Interviewer: A proline lodged within a helix marks this site on the transcription factor IIIC gamma subunit of Nannochloropsis gaditana, and the binder is an antibody Fv.

The target sequence is: MEDSNGAHGRDMEERGERLVKGATRALEQEVVYNMGRAFHQAGLLHMAVPFYQDALTIFDRYQEELRTVDGKGHVTREAAWNLVCIYREGECRELARLVVGRYLRMDRGTGIE

The starting Fv is: VH: QVQLKESGPGLVAPSQSLSITCTVSGFSLTSYSVNWIRQPPGKGLEWLGMISTSGETDYNSALKSRLSITKDNSKSQVFLKMNSLQTDDTARYYCARLLTGGYYNRVFDYWGQGTLVTVSA VL: DIQMTQTTSSLSASLGDRVTISCRASHDIIGKLNWYQQKPDGTLKLLIYYAIFLQSGVPSRFSGSGSGTDYSLTISNLEQEDVATYFCQQNYGDTVTFGGGTKLEIK

Structure prediction before any mutation:
């Protein structure tokens, strides 16, 4: 819906601010995701989990900011998938299903499990 | 090796301000966020707020108008200030570290011992 | 806000018993549930994070389970040092909230 009393300058400035915030959130997410990947590759699953969960929490809190970053520009699905793998390896099927339902069932898109 | 320790006034009069210092060791405040939690006597735990590695703050909305959290990275200290104390602010006040180096998980892996603050005339 | 309920406020058990402490969330928190132990002197420590993962240094007789809205902490082979109050805490919502606590005593 268009802001009828807004100036184009304010609208453009607000869009620019959202893009910067979105890029910042995606970078923060990538940092924690990479830490999770490092521990996961080392086989230290207990240490990997909190970092993958941080990546998902960034998505949970900042979905709107992350919309300004293309879906390939944030690692939400990658973190969720790796967390599912950890839960499946530990035979925690109910927790894995919750992660799939929350983060991996994308409307109109990238059907994956 | 990771330690947090709260230092506070003990006894404070109503309507005054509370100041508590959390001194940390074994980790850097540039790498971990610190949170404040309190517990009134005989009651449960209440999250107050946090300060991130970059200095960004977040507060319990019910208390936000009275709270200020700051830090000094070089002194390894985090400061809680609460204004306009009343007797129901009597509690043990804790500082706690987040489990990961990020801001977001809100899982508190190391806690200080807590400091009792009594608000009484 | 997401409310966390521990309906049992106090529990007595014998040494060696298996004890289960329950926690219920008002909303599905998708496993974002943590458990803390508070000793009688007031000291707090993390036991379990994200429903099932044991914190470093915590004895393996502690375990966590549950999903959705219903979560449990189990202590097998109860020891004297386990006399404490146990709190659940969710970190899914914007505001962190804790359960009311369950005090565990030895008969």

How do they meet?

Designer: That proline, target Pro50, lies against VH Leu99 and Thr100 and VL Tyr49 and Tyr50. CDR-H3 reaches the target's Asp54 and Arg61, while VL covers a more hydrophobic patch around target Tyr87, Leu95 and Leu98. Numbering runs sequentially along each chain. All structures and binding effects here are computed, with none measured in a laboratory.

Interviewer: Call the best design so far the parent. What happens with VH Tyr104→Ala and VL Lys32→Ala?

Designer: Predicted affinity falls sharply. In the parent, VH Tyr104 hydrogen-bonds to target Arg25 and Glu28 and rests against Thr57, Ile58 and Tyr62, while VL Lys32 bonds to target Thr57 and Asp60. Alanines lack that reach and polarity, and no reliable complex emerges. Either loss could be responsible.

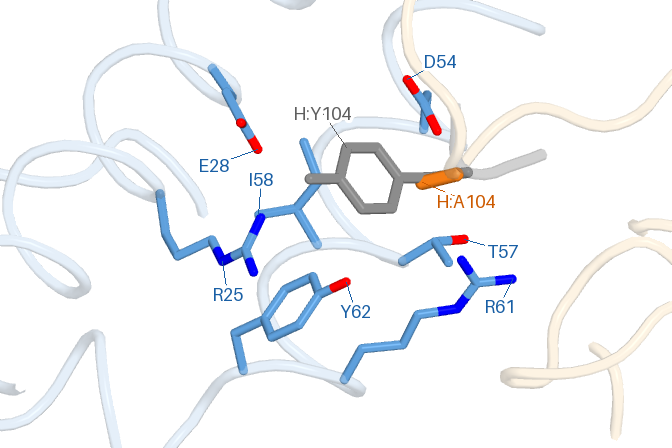
VH Tyr104→Ala, old side chain gray and new orange, with target Arg25, Glu28, Ile58 and Tyr62 in blue. Here and below, any dashes link polar atoms that lie close in one sampled model; the text goes by what most predictions agree on, which may be fewer bonds.

Interviewer: And VH Tyr104→Trp with VL Ala51→Ser and Phe53→Tyr?

Designer: This mutant is far inferior by the score, and its placement is uncertain. In the parent's CDR-L2, Ala51 grazes target Leu95, and Phe53 nestles against target His46, Val49 and Tyr87. Keeping the rings aromatic is apparently not enough, though any of the mutations could be at fault.

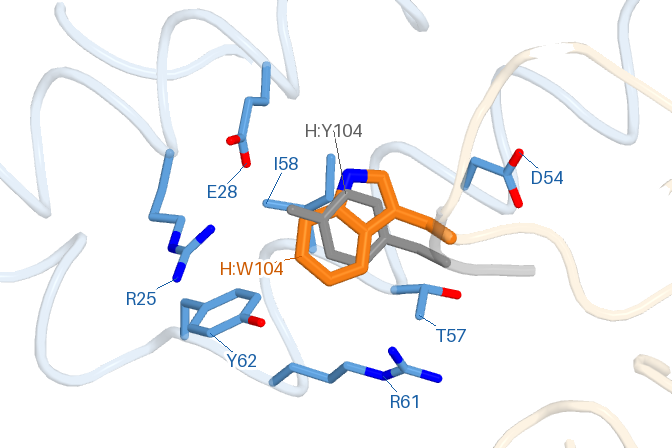
VH Tyr104→Trp beside target Arg25, Glu28 and Tyr62.

Interviewer: What about VL Tyr49→Leu, in the framework?

Designer: The modelled interaction gets weaker. Leucine still touches target Pro50 but has no hydroxyl for the hydrogen bond to the His46 backbone. VH Thr100 and Asn105 also lose hydrogen bonds to target Asp54, so the tyrosine may help seat CDR-H3.

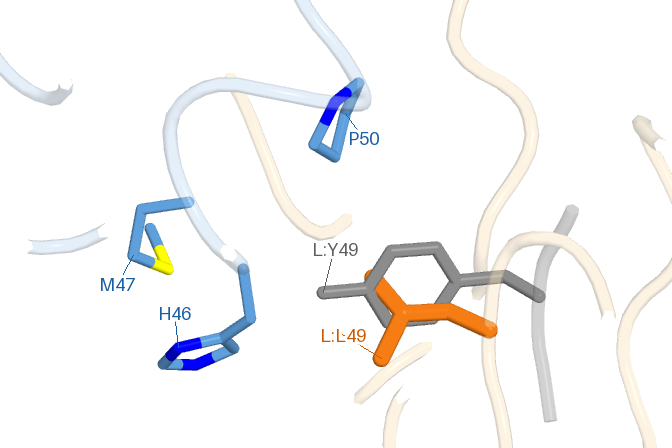
VL Tyr49→Leu with target His46, Met47 and Pro50.

Interviewer: How does VH Tyr104→Ser fare with VL Phe53→Thr?

Designer: It is expected to be a much weaker binder, with no dependable pose. Small polar side chains replace the rings lying on target Ile58 and Val49, probably stripping packing from both areas.

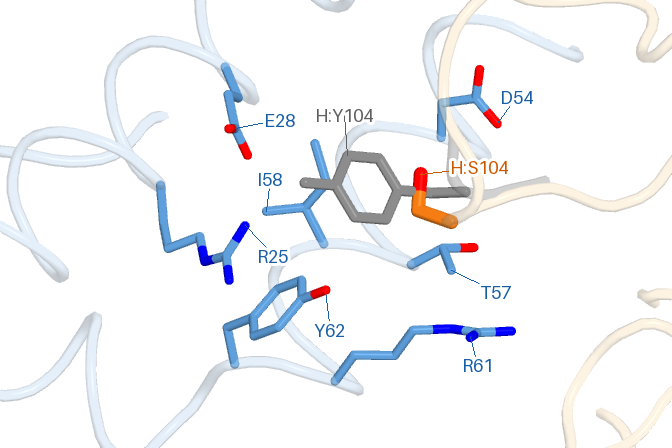
VH Tyr104→Ser near target Thr57, Ile58 and Tyr62.

Interviewer: VH Tyr104→His, together with VL Ile30→Tyr and Gly31→Trp?

Designer: Predicted affinity drops steeply. In the parent's CDR-L1, Ile30 fits against target Leu98, Arg102 and Tyr103, and Gly31 skims target Leu95. Bulky rings might crowd that patch, but there is no trustworthy structure to confirm it.

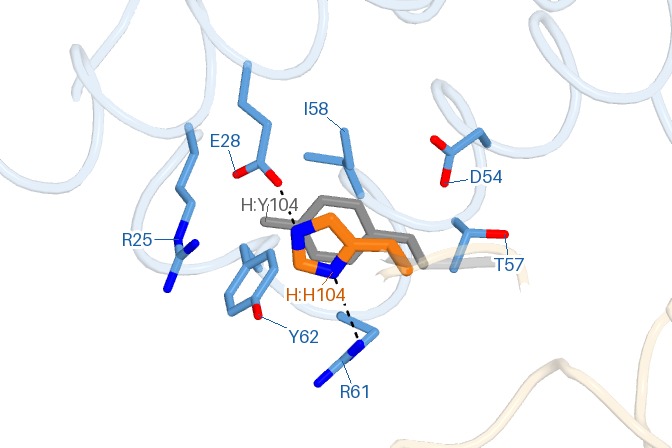
VH Tyr104→His among target Arg25, Glu28 and Ile58.

Interviewer: What does VH Arg106→Glu do?

Designer: The modelled interaction gets much weaker. This CDR-H3 arginine sits near target Arg61, so reversing its charge looks attractive, yet the mutant finds no convincing pose. The contacts don't explain why.

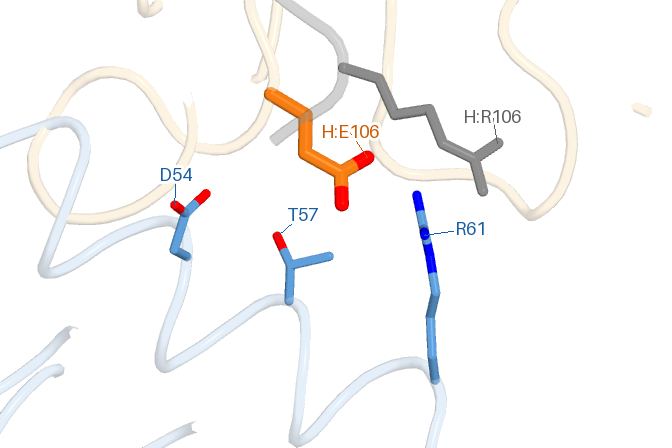
VH Arg106→Glu, overlaid on the parent's pose, with target Asp54, Thr57 and Arg61.

Interviewer: And VH Glu56→Val with VL Lys32→Thr?

Designer: By the score it is greatly inferior, and the docking is unresolved. VH Glu56, in CDR-H2, has no lasting target contact, whereas VL Lys32 reaches target Thr57 and Asp60. Threonine may be too short, although that mutation isn't isolated.

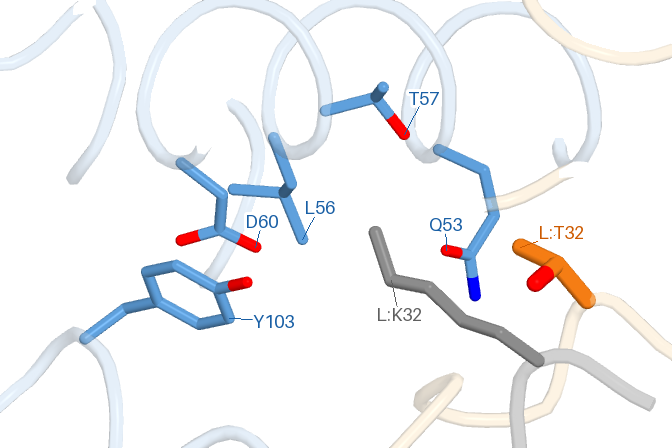
VL Lys32→Thr facing target Gln53, Thr57 and Asp60.

Interviewer: How about VH Arg106→Pro?

Designer: Predicted affinity falls a long way. Removing the positive charge beside target Arg61 again leaves no reliable complex. Perhaps the arginine supports the shape of CDR-H3 in a way that neither glutamate nor proline can.

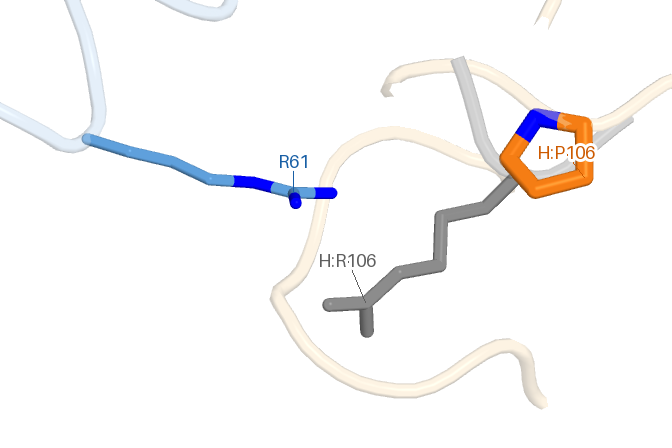
VH Arg106→Pro next to target Arg61.

Interviewer: What comes of VL Tyr92→Leu?

Designer: Predicted affinity rises, and this becomes the parent. At this CDR-L3 position both side chains only brush target Asp60 and Arg102. VL Lys32 trades its salt bridge with target Asp60 for a hydrogen bond to Gln53, which doesn't clearly account for the gain.

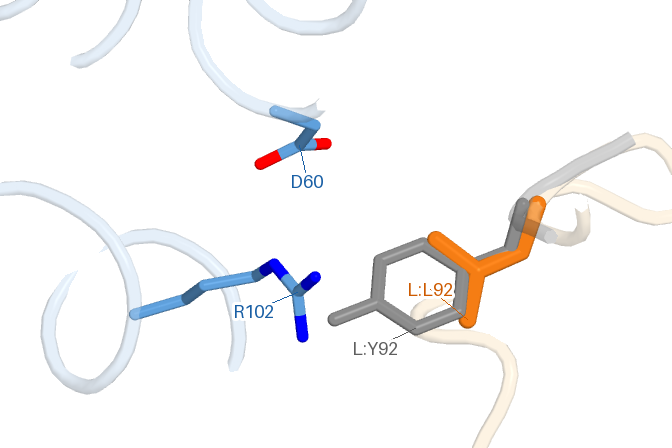
VL Tyr92→Leu with target Asp60 and Arg102.

Interviewer: Then VH Thr100→Ser, Tyr103→His and Tyr104→Gly?

Designer: Expect a far weaker binder, with no settled placement. In the parent, VH Thr100 touches target Pro50 and Phe51 and hydrogen-bonds to Asp54, while VH Tyr103 makes no steady contact. Losing threonine's methyl and the whole VH Tyr104 side chain plausibly costs packing and loosens the loop.

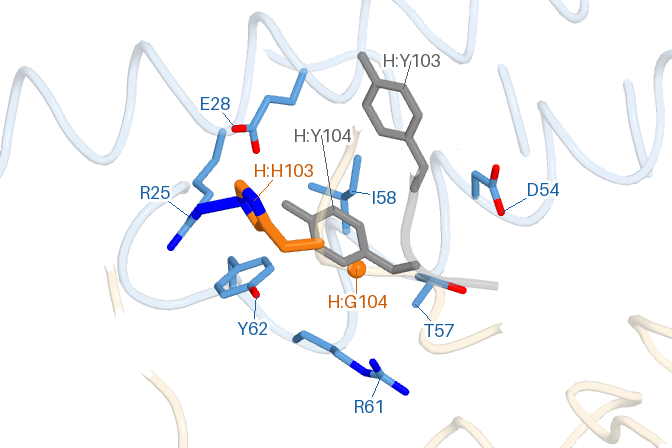
VH Tyr104→Gly and Tyr103→His near target Glu28, Asp54 and Arg61.

Interviewer: VH Thr100→Phe with VL Asp94→Met?

Designer: The modelled interaction weakens greatly. Phenylalanine reaches target Met35 and keeps Phe51, but gives up Pro50 and the hydrogen bond to Asp54. The new methionine in CDR-L3 leans on target Arg61, and VL Ile30 leaves target Leu98. The added hydrophobic contacts seemingly cannot repay those losses.

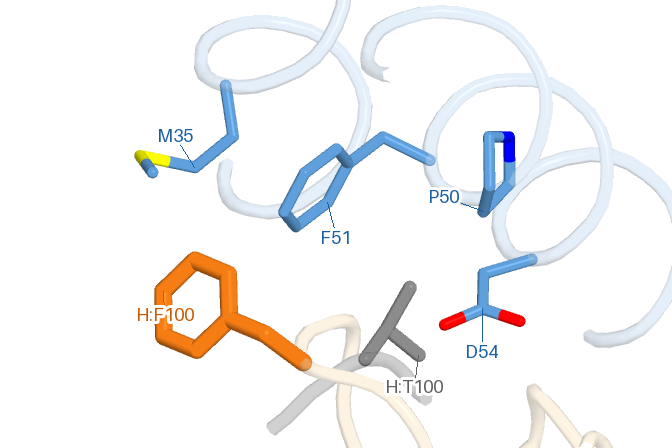
VH Thr100→Phe among target Met35, Pro50, Phe51 and Asp54.

Interviewer: What about VH Glu56→Trp and Tyr104→Glu, plus VL Asp94→Glu?

Designer: That mutant is far inferior by the score and cannot be placed reliably. In the parent, VH Glu56 and VL Asp94 merely graze target Arg25 and Arg61, respectively. Glutamate at VH 104 removes the ring and might repel target Glu28, making it the likeliest suspect.

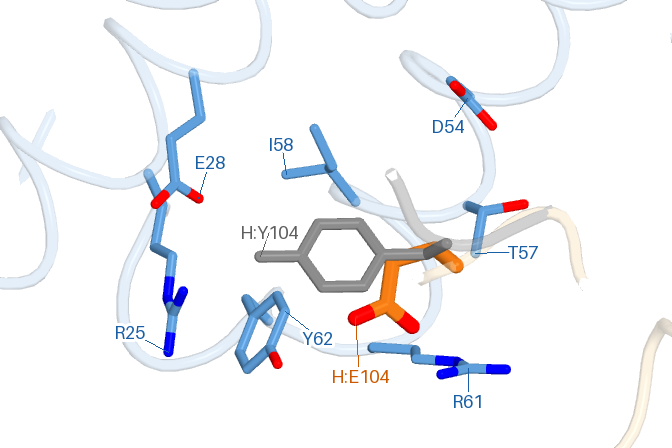
VH Tyr104→Glu, overlaid on the parent's pose, with target Arg25, Glu28 and Tyr62.

Interviewer: And VH Asp58→Tyr?

Designer: Predicted affinity falls heavily, and no credible pose remains. This CDR-H2 aspartate has no persistent contact with the target, so the interface offers no explanation.

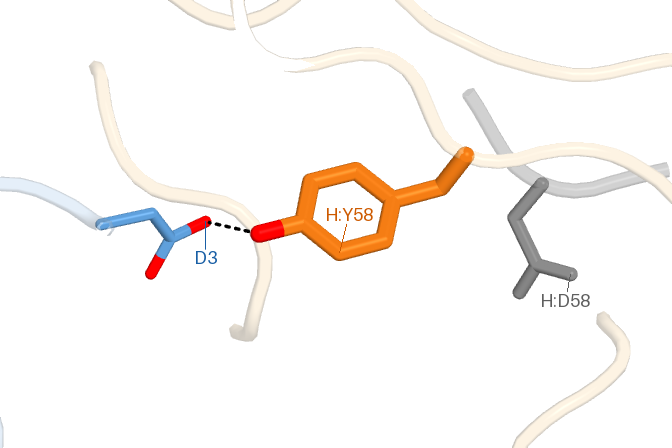
VH Asp58→Tyr with target Asp3.

Interviewer: How does VH Tyr103→Phe do?

Designer: Predicted affinity is about level, so the parent stays. Phenylalanine settles against target Glu28 where tyrosine has no steady partner, but that contact brings no evident benefit.

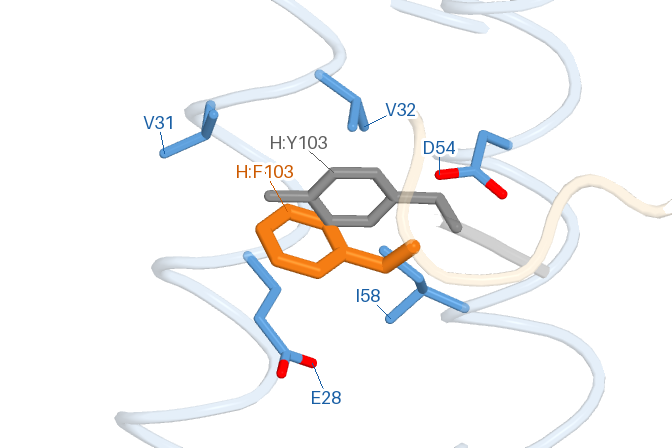
VH Tyr103→Phe near target Glu28, Val31 and Val32.

Interviewer: What of VH Asn105→Ser with VL Lys32→Arg and Val96→Pro?

Designer: The modelled interaction gets stronger, and all three carry forward. Serine keeps the hydrogen bonds to target Asp54 and adds one to Thr57. Where lysine bonds to target Gln53, arginine's broader charged group also reaches target Thr57 and Tyr103 and forms a salt bridge with Asp60. VL 96 has no steady contact either way, while VL Asp94 gains a salt bridge to target Arg61. The richer polar network probably helps, but no single mutation can take the credit.

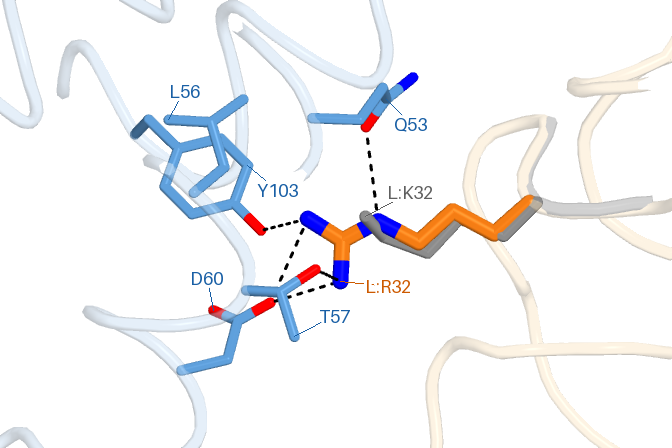
VL Lys32→Arg with target Gln53, Thr57, Asp60 and Tyr103.

Interviewer: And VH Thr53→Ser?

Designer: It is roughly equal by the score, and the parent is kept. Neither side chain at this CDR-H2 position steadily engages the target.

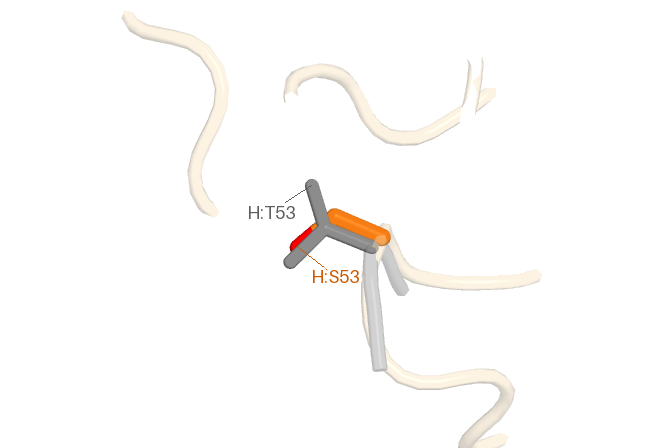
VH Thr53→Ser, with no target residue near enough to draw.

Interviewer: What happens with VH Tyr103→Asn and VL Leu92→Phe?

Designer: This is expected to be a stronger binder, and both mutations stay. Phenylalanine lies against target Arg102, which leucine only brushes, and aromatic faces generally suit arginine. Asparagine grazes target Arg61, and VH Tyr104 gains packing against target Glu28. In exchange, VL Ile30 leaves target Arg102, VL Arg32 loses its bond to target Thr57, and VH Ser105 loses its backbone bond to target Asp54. The new packing may outweigh these losses, though the two mutations aren't separated.

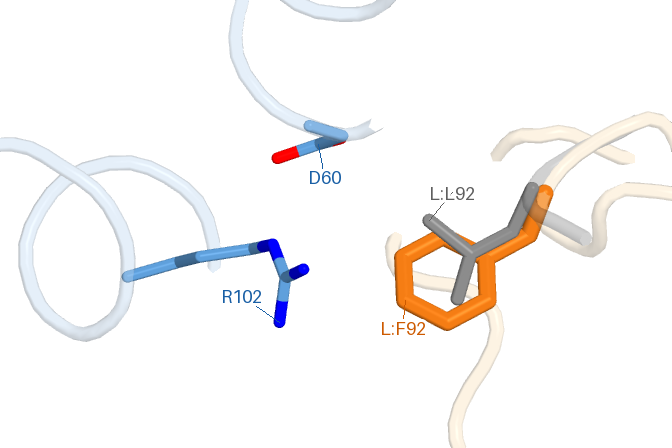
VL Leu92→Phe beside target Asp60 and Arg102.

Interviewer: Which design is best overall?

Designer: That last mutant, whose predicted affinity is far above the starting Fv's, with a confidently modelled interface. Relative to the start, it carries VH Tyr103→Asn and Asn105→Ser, and VL Lys32→Arg, Tyr92→Phe and Val96→Pro.

Its sequence is: VH: QVQLKESGPGLVAPSQSLSITCTVSGFSLTSYSVNWIRQPPGKGLEWLGMISTSGETDYNSALKSRLSITKDNSKSQVFLKMNSLQTDDTARYYCARLLTGGNYSRVFDYWGQGTLVTVSA VL: DIQMTQTTSSLSASLGDRVTISCRASHDIIGRLNWYQQKPDGTLKLLIYYAIFLQSGVPSRFSGSGSGTDYSLTISNLEQEDVATYFCQQNFGDTPTFGGGTKLEIK

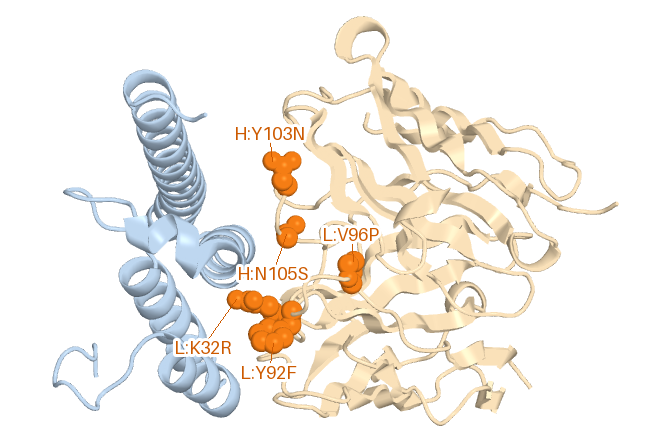
The final complex, target pale blue and binder pale orange, with side chains that differ from the start as orange spheres.

Interviewer: So what does this target want from a binder?

Designer: In CDR-H3, the predictions favor a small hydrogen-bonding threonine at VH 100 for target Pro50, Phe51 and Asp54. They also favor tyrosine at VH 104, bonding to target Arg25 and Glu28 while covering Ile58 and Tyr62. Every mutant replacing that tyrosine fares far worse, though always alongside other mutations.

In VL, they favor Tyr49 for the target's His46 backbone, and the best design retains hydrophobic Ile30, Ile52 and Phe53 over the patch around target Tyr87, Leu95 and Leu98. The favored combinations add a long cation, VL Arg32, toward target Gln53 and Asp60, an aromatic VL Phe92 against target Arg102, and a small polar serine at VH 105.

The predictions argue against shortening VL 32, adding bulk at VH 100 or in CDR-L1, and assuming that a residue without a helpful contact is free to change. VH 53 and 103 tolerate the substitutions tried, but VH Asp58 and Arg106 are best kept.